The target is a RelE/ParE family toxin from a type II toxin-antitoxin system in an unclassified Sulfuricurvum. The site is a largely helical surface, together with the loop that follows it and a few residues from nearby strands and the N-terminus.

Target sequence: MRNIKTVVFSKKATYRLTKITDFIYIQTQSESMTLAYMSRLKEYIRDILIHFPESGRKCEEYGKEIRKLVYQGYSILYRLNEPKERVEIVNIFRENLP

The binder is an antibody Fv, which starts as: VH: EVQLVQSGAEVKKPGASVKVSCKASGYTFTDYIIYWVRQAPGQGLEWIGEIFPLVSMTNFNEKFKSRATLTVDTSTSTAYLELSSLRSEDTAVYYCARRSTIYYWGQGTLVTVSS VL: DIQMTQSPSSLSASVGDRVTITCKASQNVNEYVAWFQQKPGKAPKGLIRSASILESGVPSRFSGSGSGTDFTLTISSLQPEDFATYYCQQSGSSTATFGQGTKVEIK

Backbone model:
Amino acid sequence: MRNIKTVVFSKKATYRLTKITDFIYIQTQSESMTLAYMSRLKEYIRDILIHFPESGRKCEEYGKEIRKLVYQGYSILYRLNEPKERVEIVNIFRENLP
Amino acid sequence: EVQLVQSGAEVKKPGASVKVSCKASGYTFTDYIIYWVRQAPGQGLEWIGEIFPLVSMTNFNEKFKSRATLTVDTSTSTAYLELSSLRSEDTAVYYCARRSTIYYWGQGTLVTVSS
Amino acid sequence: DIQMTQSPSSLSASVGDRVTITCKASQNVNEYVAWFQQKPGKAPKGLIRSASILESGVPSRFSGSGSGTDFTLTISSLQPEDFATYYCQQSGSSTATFGQGTKVEIK
Repeated sequence: MRNIKTVVFSKKATYRLTKITDFIYIQTQSESMTLAYMSRLKEYIRDILIHFPESGRKCEEYGKEIRKLVYQGYSILYRLNEPKERVEIVNIFRENLP
Repeated sequence: EVQLVQSGAEVKKPGASVKVSCKASGYTFTDYIIYWVRQAPGQGLEWIGEIFPLVSMTNFNEKFKSRATLTVDTSTSTAYLELSSLRSEDTAVYYCARRSTIYYWGQGTLVTVSS
Repeated sequence: DIQMTQSPSSLSASVGDRVTITCKASQNVNEYVAWFQQKPGKAPKGLIRSASILESGVPSRFSGSGSGTDFTLTISSLQPEDFATYYCQQSGSSTATFGQGTKVEIK
């Protein structure tokens, strides 16, 4: 059984999260709702991938060893770093959003 | 509204198997991990295992790994726990719960194992 | 397996008291600890997730803190509906483990 203890977000993934934050804020006009939404999205990613790091489909079209997990229209691209016991999120996107 | 509705109470003899169902509604079933937890009379909560319905992948408490089977039917949004080789110490209330936000629990299913 | 040791196993308190319950993990679980409340004959109810995040609809008198191995649930001013058994749970790996529970009783 895989022993994953952490999930880390790359610089690109972190930038993407700020863009998603901006979009949700424009849609809700509420800072509190936006923060709650983004907290839940990040918690979901961490929870799934710590417990089921191999649940994402292998997607070599995005790079060697890249896996893709889909959640509520988001594509979460990641790879496993087993020596460091972590999952590395390389990108997060929706096809119809910047 | 999110609901998890479990099957009714069961009475079993030692050595038998039991299969408890947990029907989910109010959310996208395949998005969230389902927990199974039990509680023997007067005792604390004991985690049995979990299943991710999207891919039917499972993790188990080592204590139950050889006797517990977790499955899902995504067409009916239903999770199942099957526990085999029952003993009297398996008498408990069995709960399912949605993991990613742990505020949604089934109502519990009493399984009584007696000769 | 990661063990969660909860203390005390029971306590008596009066309405208005400040109540503190602790959990210690046998290994680092980062912030991945949840707290649950359970009343007799009822399913557990989530209170706190990720060590310190209040679940929706949970009164602000409940708070959680900690990371790594040491975690605390605090009830700042105990109310009559708070007499229950409380459980911590770690999920910092592919398994989950509950503490043995803390029964909070009326004095």

Both the interface structures and their effects on binding are computed predictions, with nothing measured. Binder residues are marked VH or VL and numbered sequentially along each chain, not by an antibody scheme. Each candidate adds one mutation to the reference, meaning the best design so far.

## Candidate 1: VH M57K

VH M57, in CDR-H2, lies against target F52, E54 and S55. Judged against the starting design, lysine here is predicted to improve binding, so it joins the reference. The lysine keeps only the contact with target F52, while VH Y32 settles against target Y71. A positive charge may suit the neighbourhood of target E54, but this model shows no salt bridge to it, and the contacts don't really explain the gain.

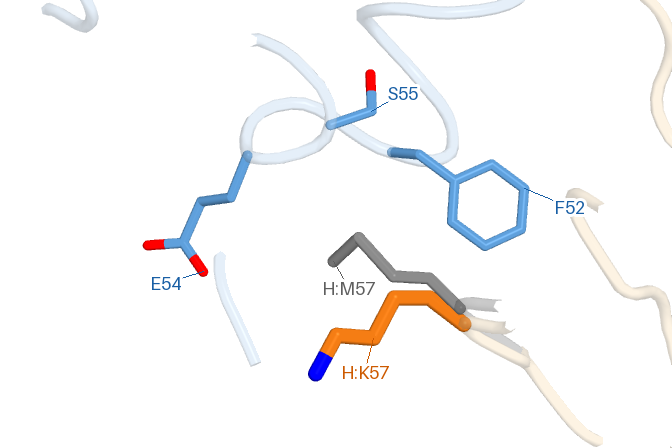
VH M57K beside target F52, E54 and S55, with the old side chain gray, the new one orange and target residues blue. The close-ups each come from a single predicted structure, whose polar contacts are dashed; the text follows the consensus of the predictions, so the two can differ.

## Candidate 2: VH N59A

VH N59, also in CDR-H2, hydrogen-bonds to the backbone of target H51 and rests on target F52. If alanine is tested here, it should come out behind the reference, so asparagine stays. The methyl group only grazes target F52 and cannot make the hydrogen bond. Those losses probably outweigh a new bond from VL S50 to target E43.

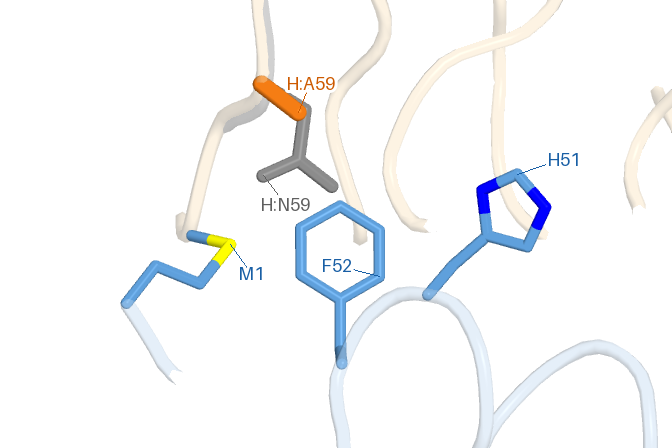
VH N59A with target M1, H51 and F52.

## Candidate 3: VH Y32H

In CDR-H1, VH Y32 sits against target Y44 and Y71 and hydrogen-bonds to the latter. Introduced here, histidine is a predicted setback for binding and is dropped. The Fv adopts a different pose, in which the histidine just brushes target R40. The smaller, more polar ring probably cannot reproduce tyrosine's combination of reach and aromatic packing.

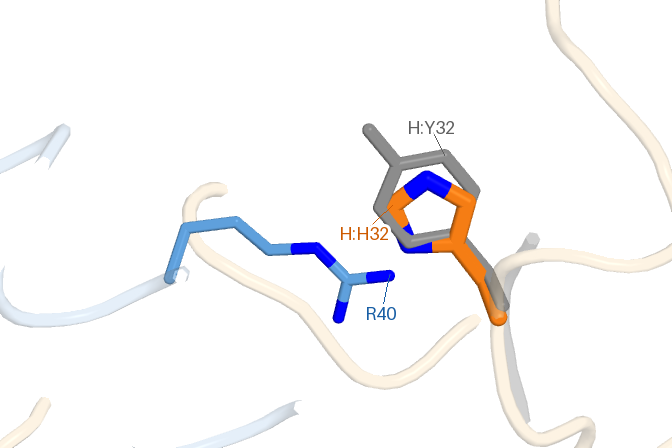
VH Y32H near target R40, with the old binder laid onto the new pose.

## Candidate 4: VH S100P

VH S100, in CDR-H3, has no consistent contact with the target. Introducing proline increases the computed affinity, and the mutation is carried forward. Its ring nestles against target Y44, D47 and I48. Elsewhere, VL S50 gains a hydrogen bond to target E43, and VH R99 loses its packing against target D47. Proline likely helps by laying nonpolar surface on the helix, and it may also stiffen the loop.

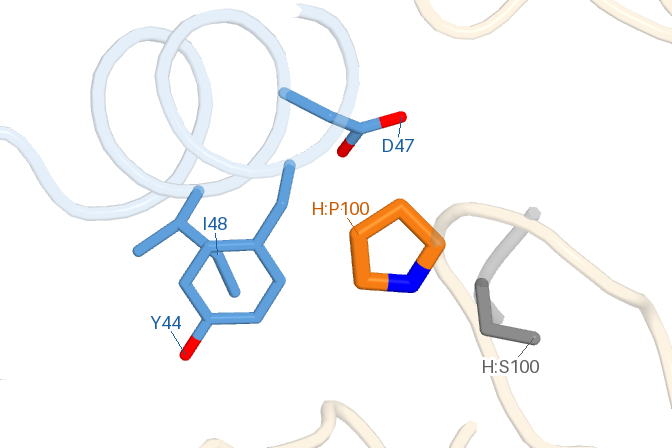
VH S100P with target Y44, D47 and I48.

## Candidate 5: VL G92K

VL G92, in CDR-L3, makes only glancing contact with target I4 and I50. It would seem that lysine leaves predicted affinity far lower, so glycine stays. The lysine hydrogen-bonds to the backbone of target K5, but VL N30 loses its own bond there. VL Y32 also comes off target I50, and VH R99 stops packing against target H51. A long side chain probably doesn't fit without disturbing its neighbours.

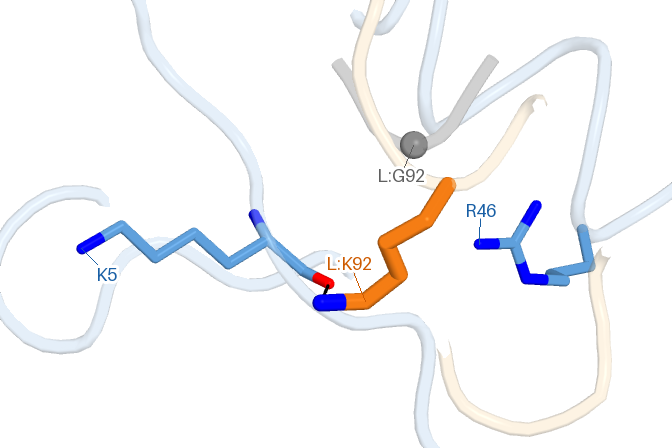
VL G92K with target K5 and R46.

## Candidate 6: VH V55M

VH V55, in CDR-H2, leans on target S55. Compared with the reference, methionine is expected to weaken binding and is not kept. It touches the same serine and nothing new, so the contacts don't account for the drop. One possibility is the cost of ordering a more flexible side chain for no return.

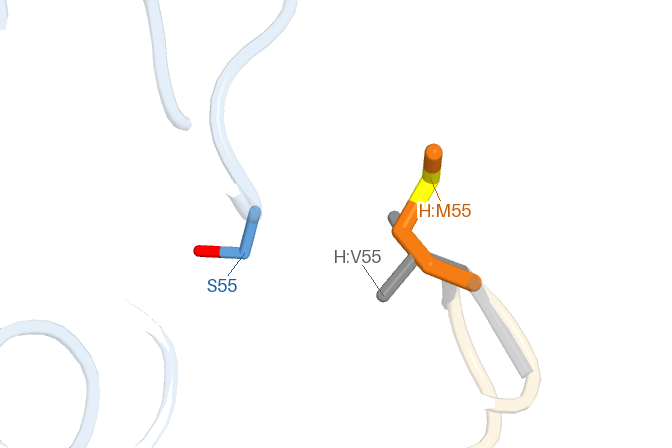
VH V55M with target S55.

## Candidate 7: VH E50L

VH E50, in CDR-H2, hydrogen-bonds to target H51 and lies against both it and target F52. A leucine variant should come out far behind the reference, so glutamate remains. Leucine touches only target F52. VH R99 also loses its hydrogen bond and packing with target H51, and VH T101 leaves target Y44, although VL E31 gains a salt bridge to target R46. The carboxylate likely organises a polar network around the histidine, which a hydrocarbon cannot do.

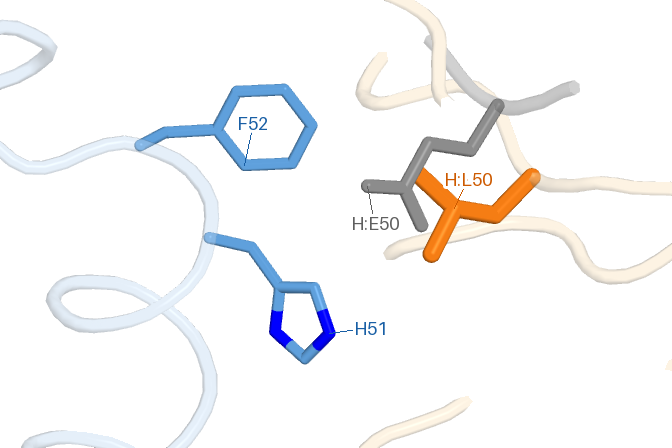
VH E50L with target H51 and F52.

## Candidate 8: VH Y32S

This mutation puts serine in place of the CDR-H1 tyrosine that contacts target Y44 and Y71. In the prediction it is a large setback for binding, and tyrosine stays. The pose changes, and the serine finds no lasting target contact. Together with the histidine result, this suggests that the full tyrosine side chain helps set the Fv's orientation.

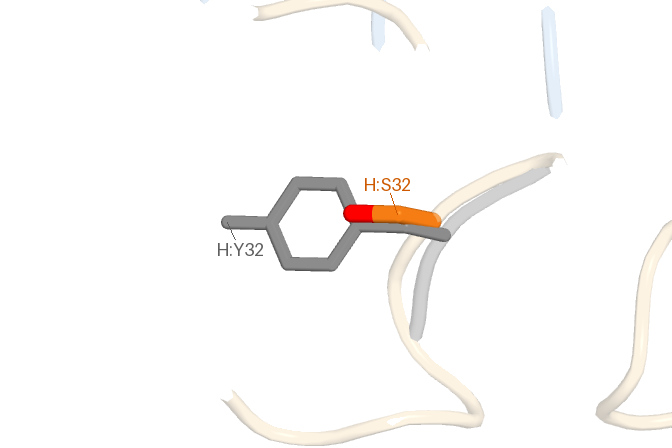
VH Y32S, with the old binder laid onto the new pose.

## Candidate 9: VL N30S

VL N30, in CDR-L1, hydrogen-bonds to the backbone of target K5. Introducing serine leaves the modelled affinity about unchanged, and the reference stands. The shorter side chain makes no regular contact with the target. That bond is apparently worth little, perhaps because water can readily replace it.

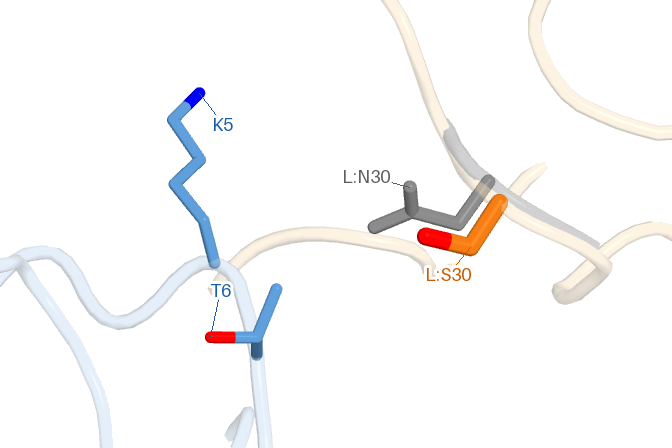
VL N30S with target K5 and T6.

## Candidate 10: VL R49S

VL R49 is a framework residue that rests against target E43 and forms a salt bridge with it. Serine appears to leave predicted affinity about where it was and is not adopted. It hydrogen-bonds to the same glutamate. That may be compensation enough, particularly as the mutation removes a positive charge from the vicinity of target R40.

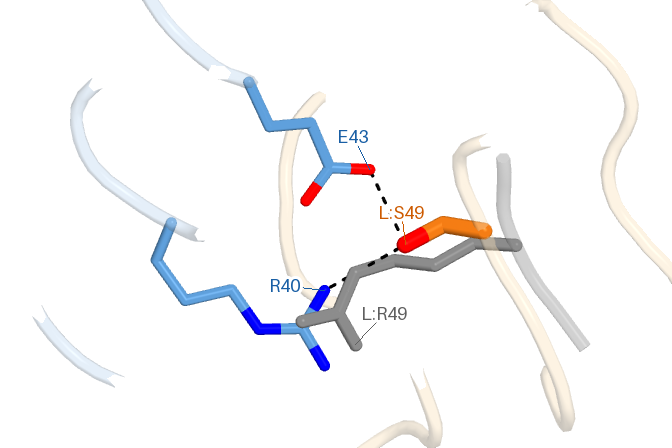
VL R49S with target R40 and E43.

## Candidate 11: VL A96I

VL A96, in CDR-L3, does not reliably reach the target. Judged against the reference, isoleucine confers improved binding in the model and is carried forward. The larger side chain meets target H51, and VL E31 gains a salt bridge to target R46. The likely benefit is snugger packing around the histidine, though the salt bridge may contribute.

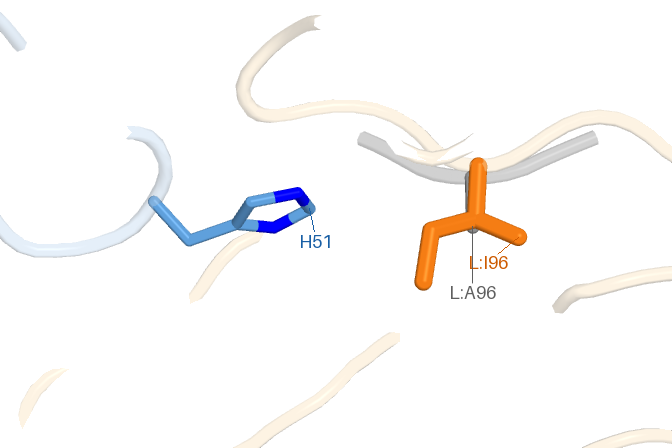
VL A96I with target H51.

## Candidate 12: VL S94T

VL S94, in the same loop, only skims target H51. If threonine is tested, it should come out roughly level with the reference, so serine stays. Threonine makes fuller contact with the histidine, but one extra methyl group presumably buries too little surface to matter here.

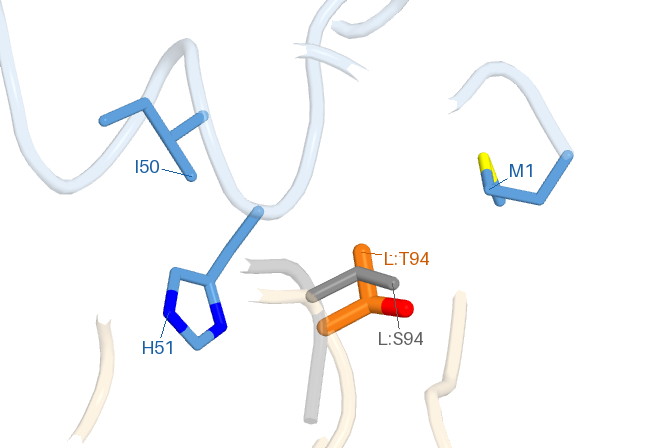
VL S94T with target M1, I50 and H51.

## Candidate 13: VH R99Y

In the current reference, VH R99 of CDR-H3 lies against target H51. Tyrosine is predicted to be a neutral change for binding and is not kept. It hydrogen-bonds to that histidine, while VL S50 loses its bond to target E43. This looks like an even trade, and suggests that the positive charge is dispensable.

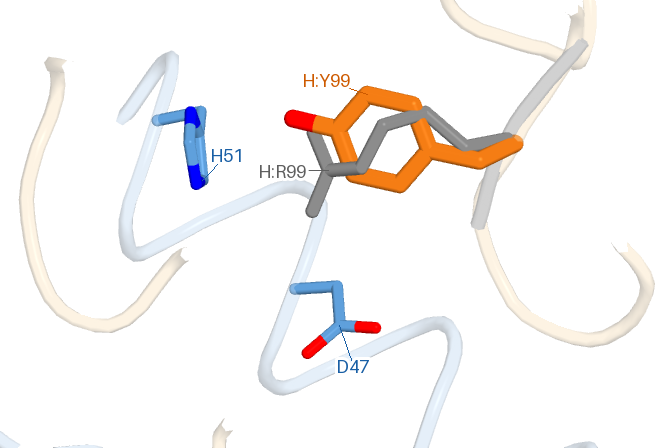
VH R99Y with target D47 and H51.

## Candidate 14: VL R49K

VL R49 touches target E43 and pairs with its charge, while sitting close to the positive target R40. Introducing lysine leaves computed affinity essentially unchanged, so arginine remains. Lysine preserves both the attraction and the repulsion. VH T101 gains a backbone hydrogen bond to target E43, VL S50 loses its bond there, and VH D31 slips off target Y71. These shifts plausibly cancel.

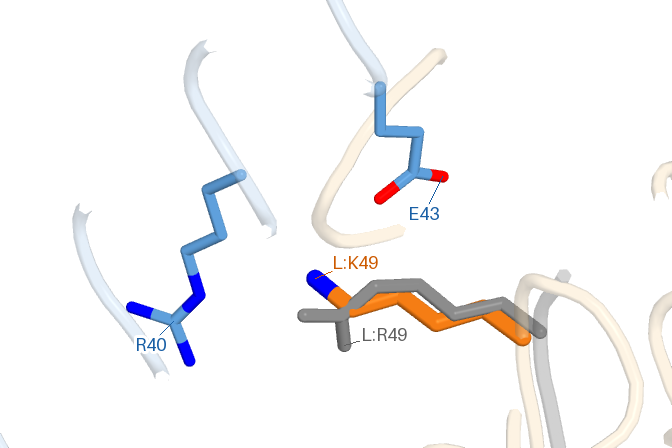
VL R49K with target R40 and E43.

## Candidate 15: VL S91T

VL S91, in CDR-L3, hydrogen-bonds through its backbone to target H51. It would seem from the model that threonine leaves affinity much where it was, and the reference stands. The backbone bond survives and a hydrogen bond to target D47 appears. The new bond may only repay the cost of stripping water from its partners.

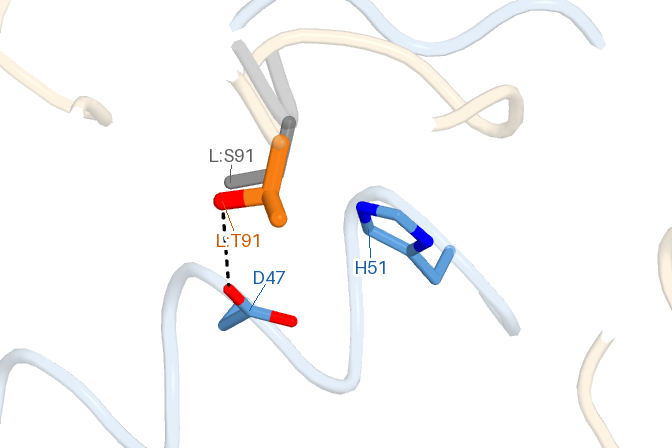
VL S91T with target D47 and H51.

## Candidate 16: VH K57N

VH K57 contacts target F52 and, in the current reference, also forms a salt bridge with target E54. Judged against that design, asparagine confers no real change in predicted binding, so lysine stays. Asparagine keeps the contact with target F52 but not the salt bridge, and VL S91 gains a hydrogen bond to target D47. Either the bridge contributes little or the new bond offsets its loss.

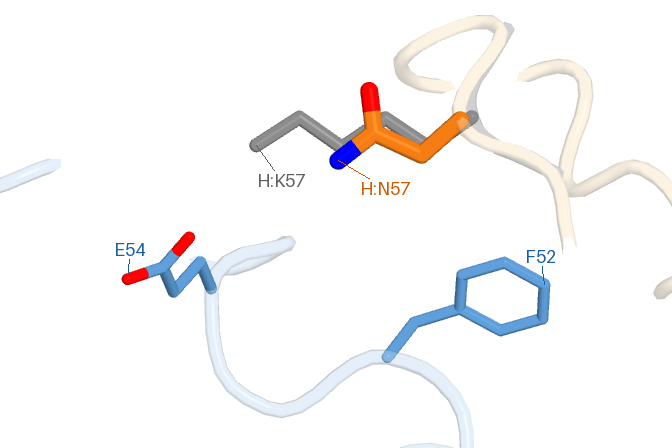
VH K57N with target F52 and E54.

## Candidate 17: VH N59H

VH N59 bonds to the backbone of target H51 and sits against target F52. A histidine variant should come out about level with the reference and is not adopted. It keeps both interactions and adds packing against target M1 and H51. Set beside the alanine result, this suggests that the original interactions matter more than the extra surface.

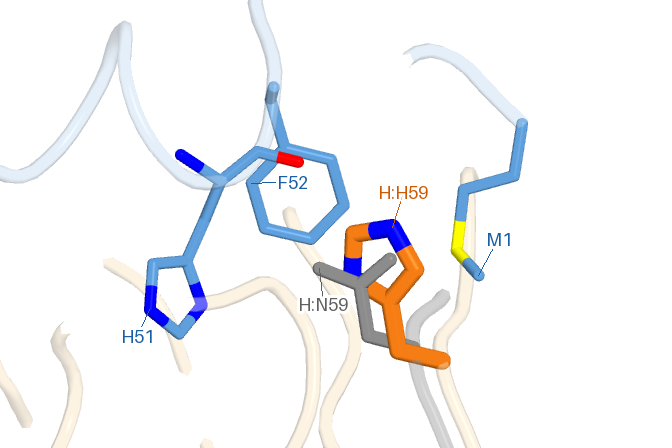
VH N59H with target M1, H51 and F52.

## The resulting design

The best design carries VH M57K, VH S100P and VL A96I. It is predicted to bind far better than the start, and its interface is modelled with confidence.

Final sequence: VH: EVQLVQSGAEVKKPGASVKVSCKASGYTFTDYIIYWVRQAPGQGLEWIGEIFPLVSKTNFNEKFKSRATLTVDTSTSTAYLELSSLRSEDTAVYYCARRPTIYYWGQGTLVTVSS VL: DIQMTQSPSSLSASVGDRVTITCKASQNVNEYVAWFQQKPGKAPKGLIRSASILESGVPSRFSGSGSGTDFTLTISSLQPEDFATYYCQQSGSSTITFGQGTKVEIK

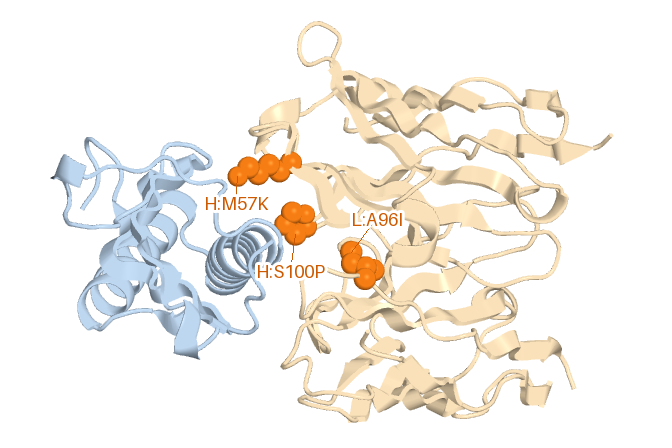
The whole final complex, with the target pale blue, the binder pale orange and the side chains that differ from the start as orange spheres.

The predictions favor a binder that surrounds target H51 and F52 with both polar partners and close packing. That means glutamate at VH 50, a side chain at VH 59 that can hydrogen-bond to the target backbone (asparagine or histidine), and a hydrophobic group such as isoleucine at VL 96. The backbones of VL S91 and S93 also bond to target H51. VH I33 and VH F52 cover target I48 and F52, though no candidate tests them.

Around target Y44, the predictions favor tyrosine at VH 32, which also reaches target Y71, and proline at VH 100 against the helix. Both VH 100 and VL 96 profit from putting nonpolar bulk where a small residue makes no dependable contact. At VH 57, lysine is preferred to methionine, and asparagine serves about as well.

The changes to avoid are shrinking VH Y32, cutting VH N59 back to alanine, making VH E50 hydrophobic, and putting long side chains at VL G92 or VH V55. The substitutions tried at VH 99 and VL 30, 49, 91 and 94 make little predicted difference, so an extra hydrogen bond or salt bridge in a model is not enough reason to expect tighter binding.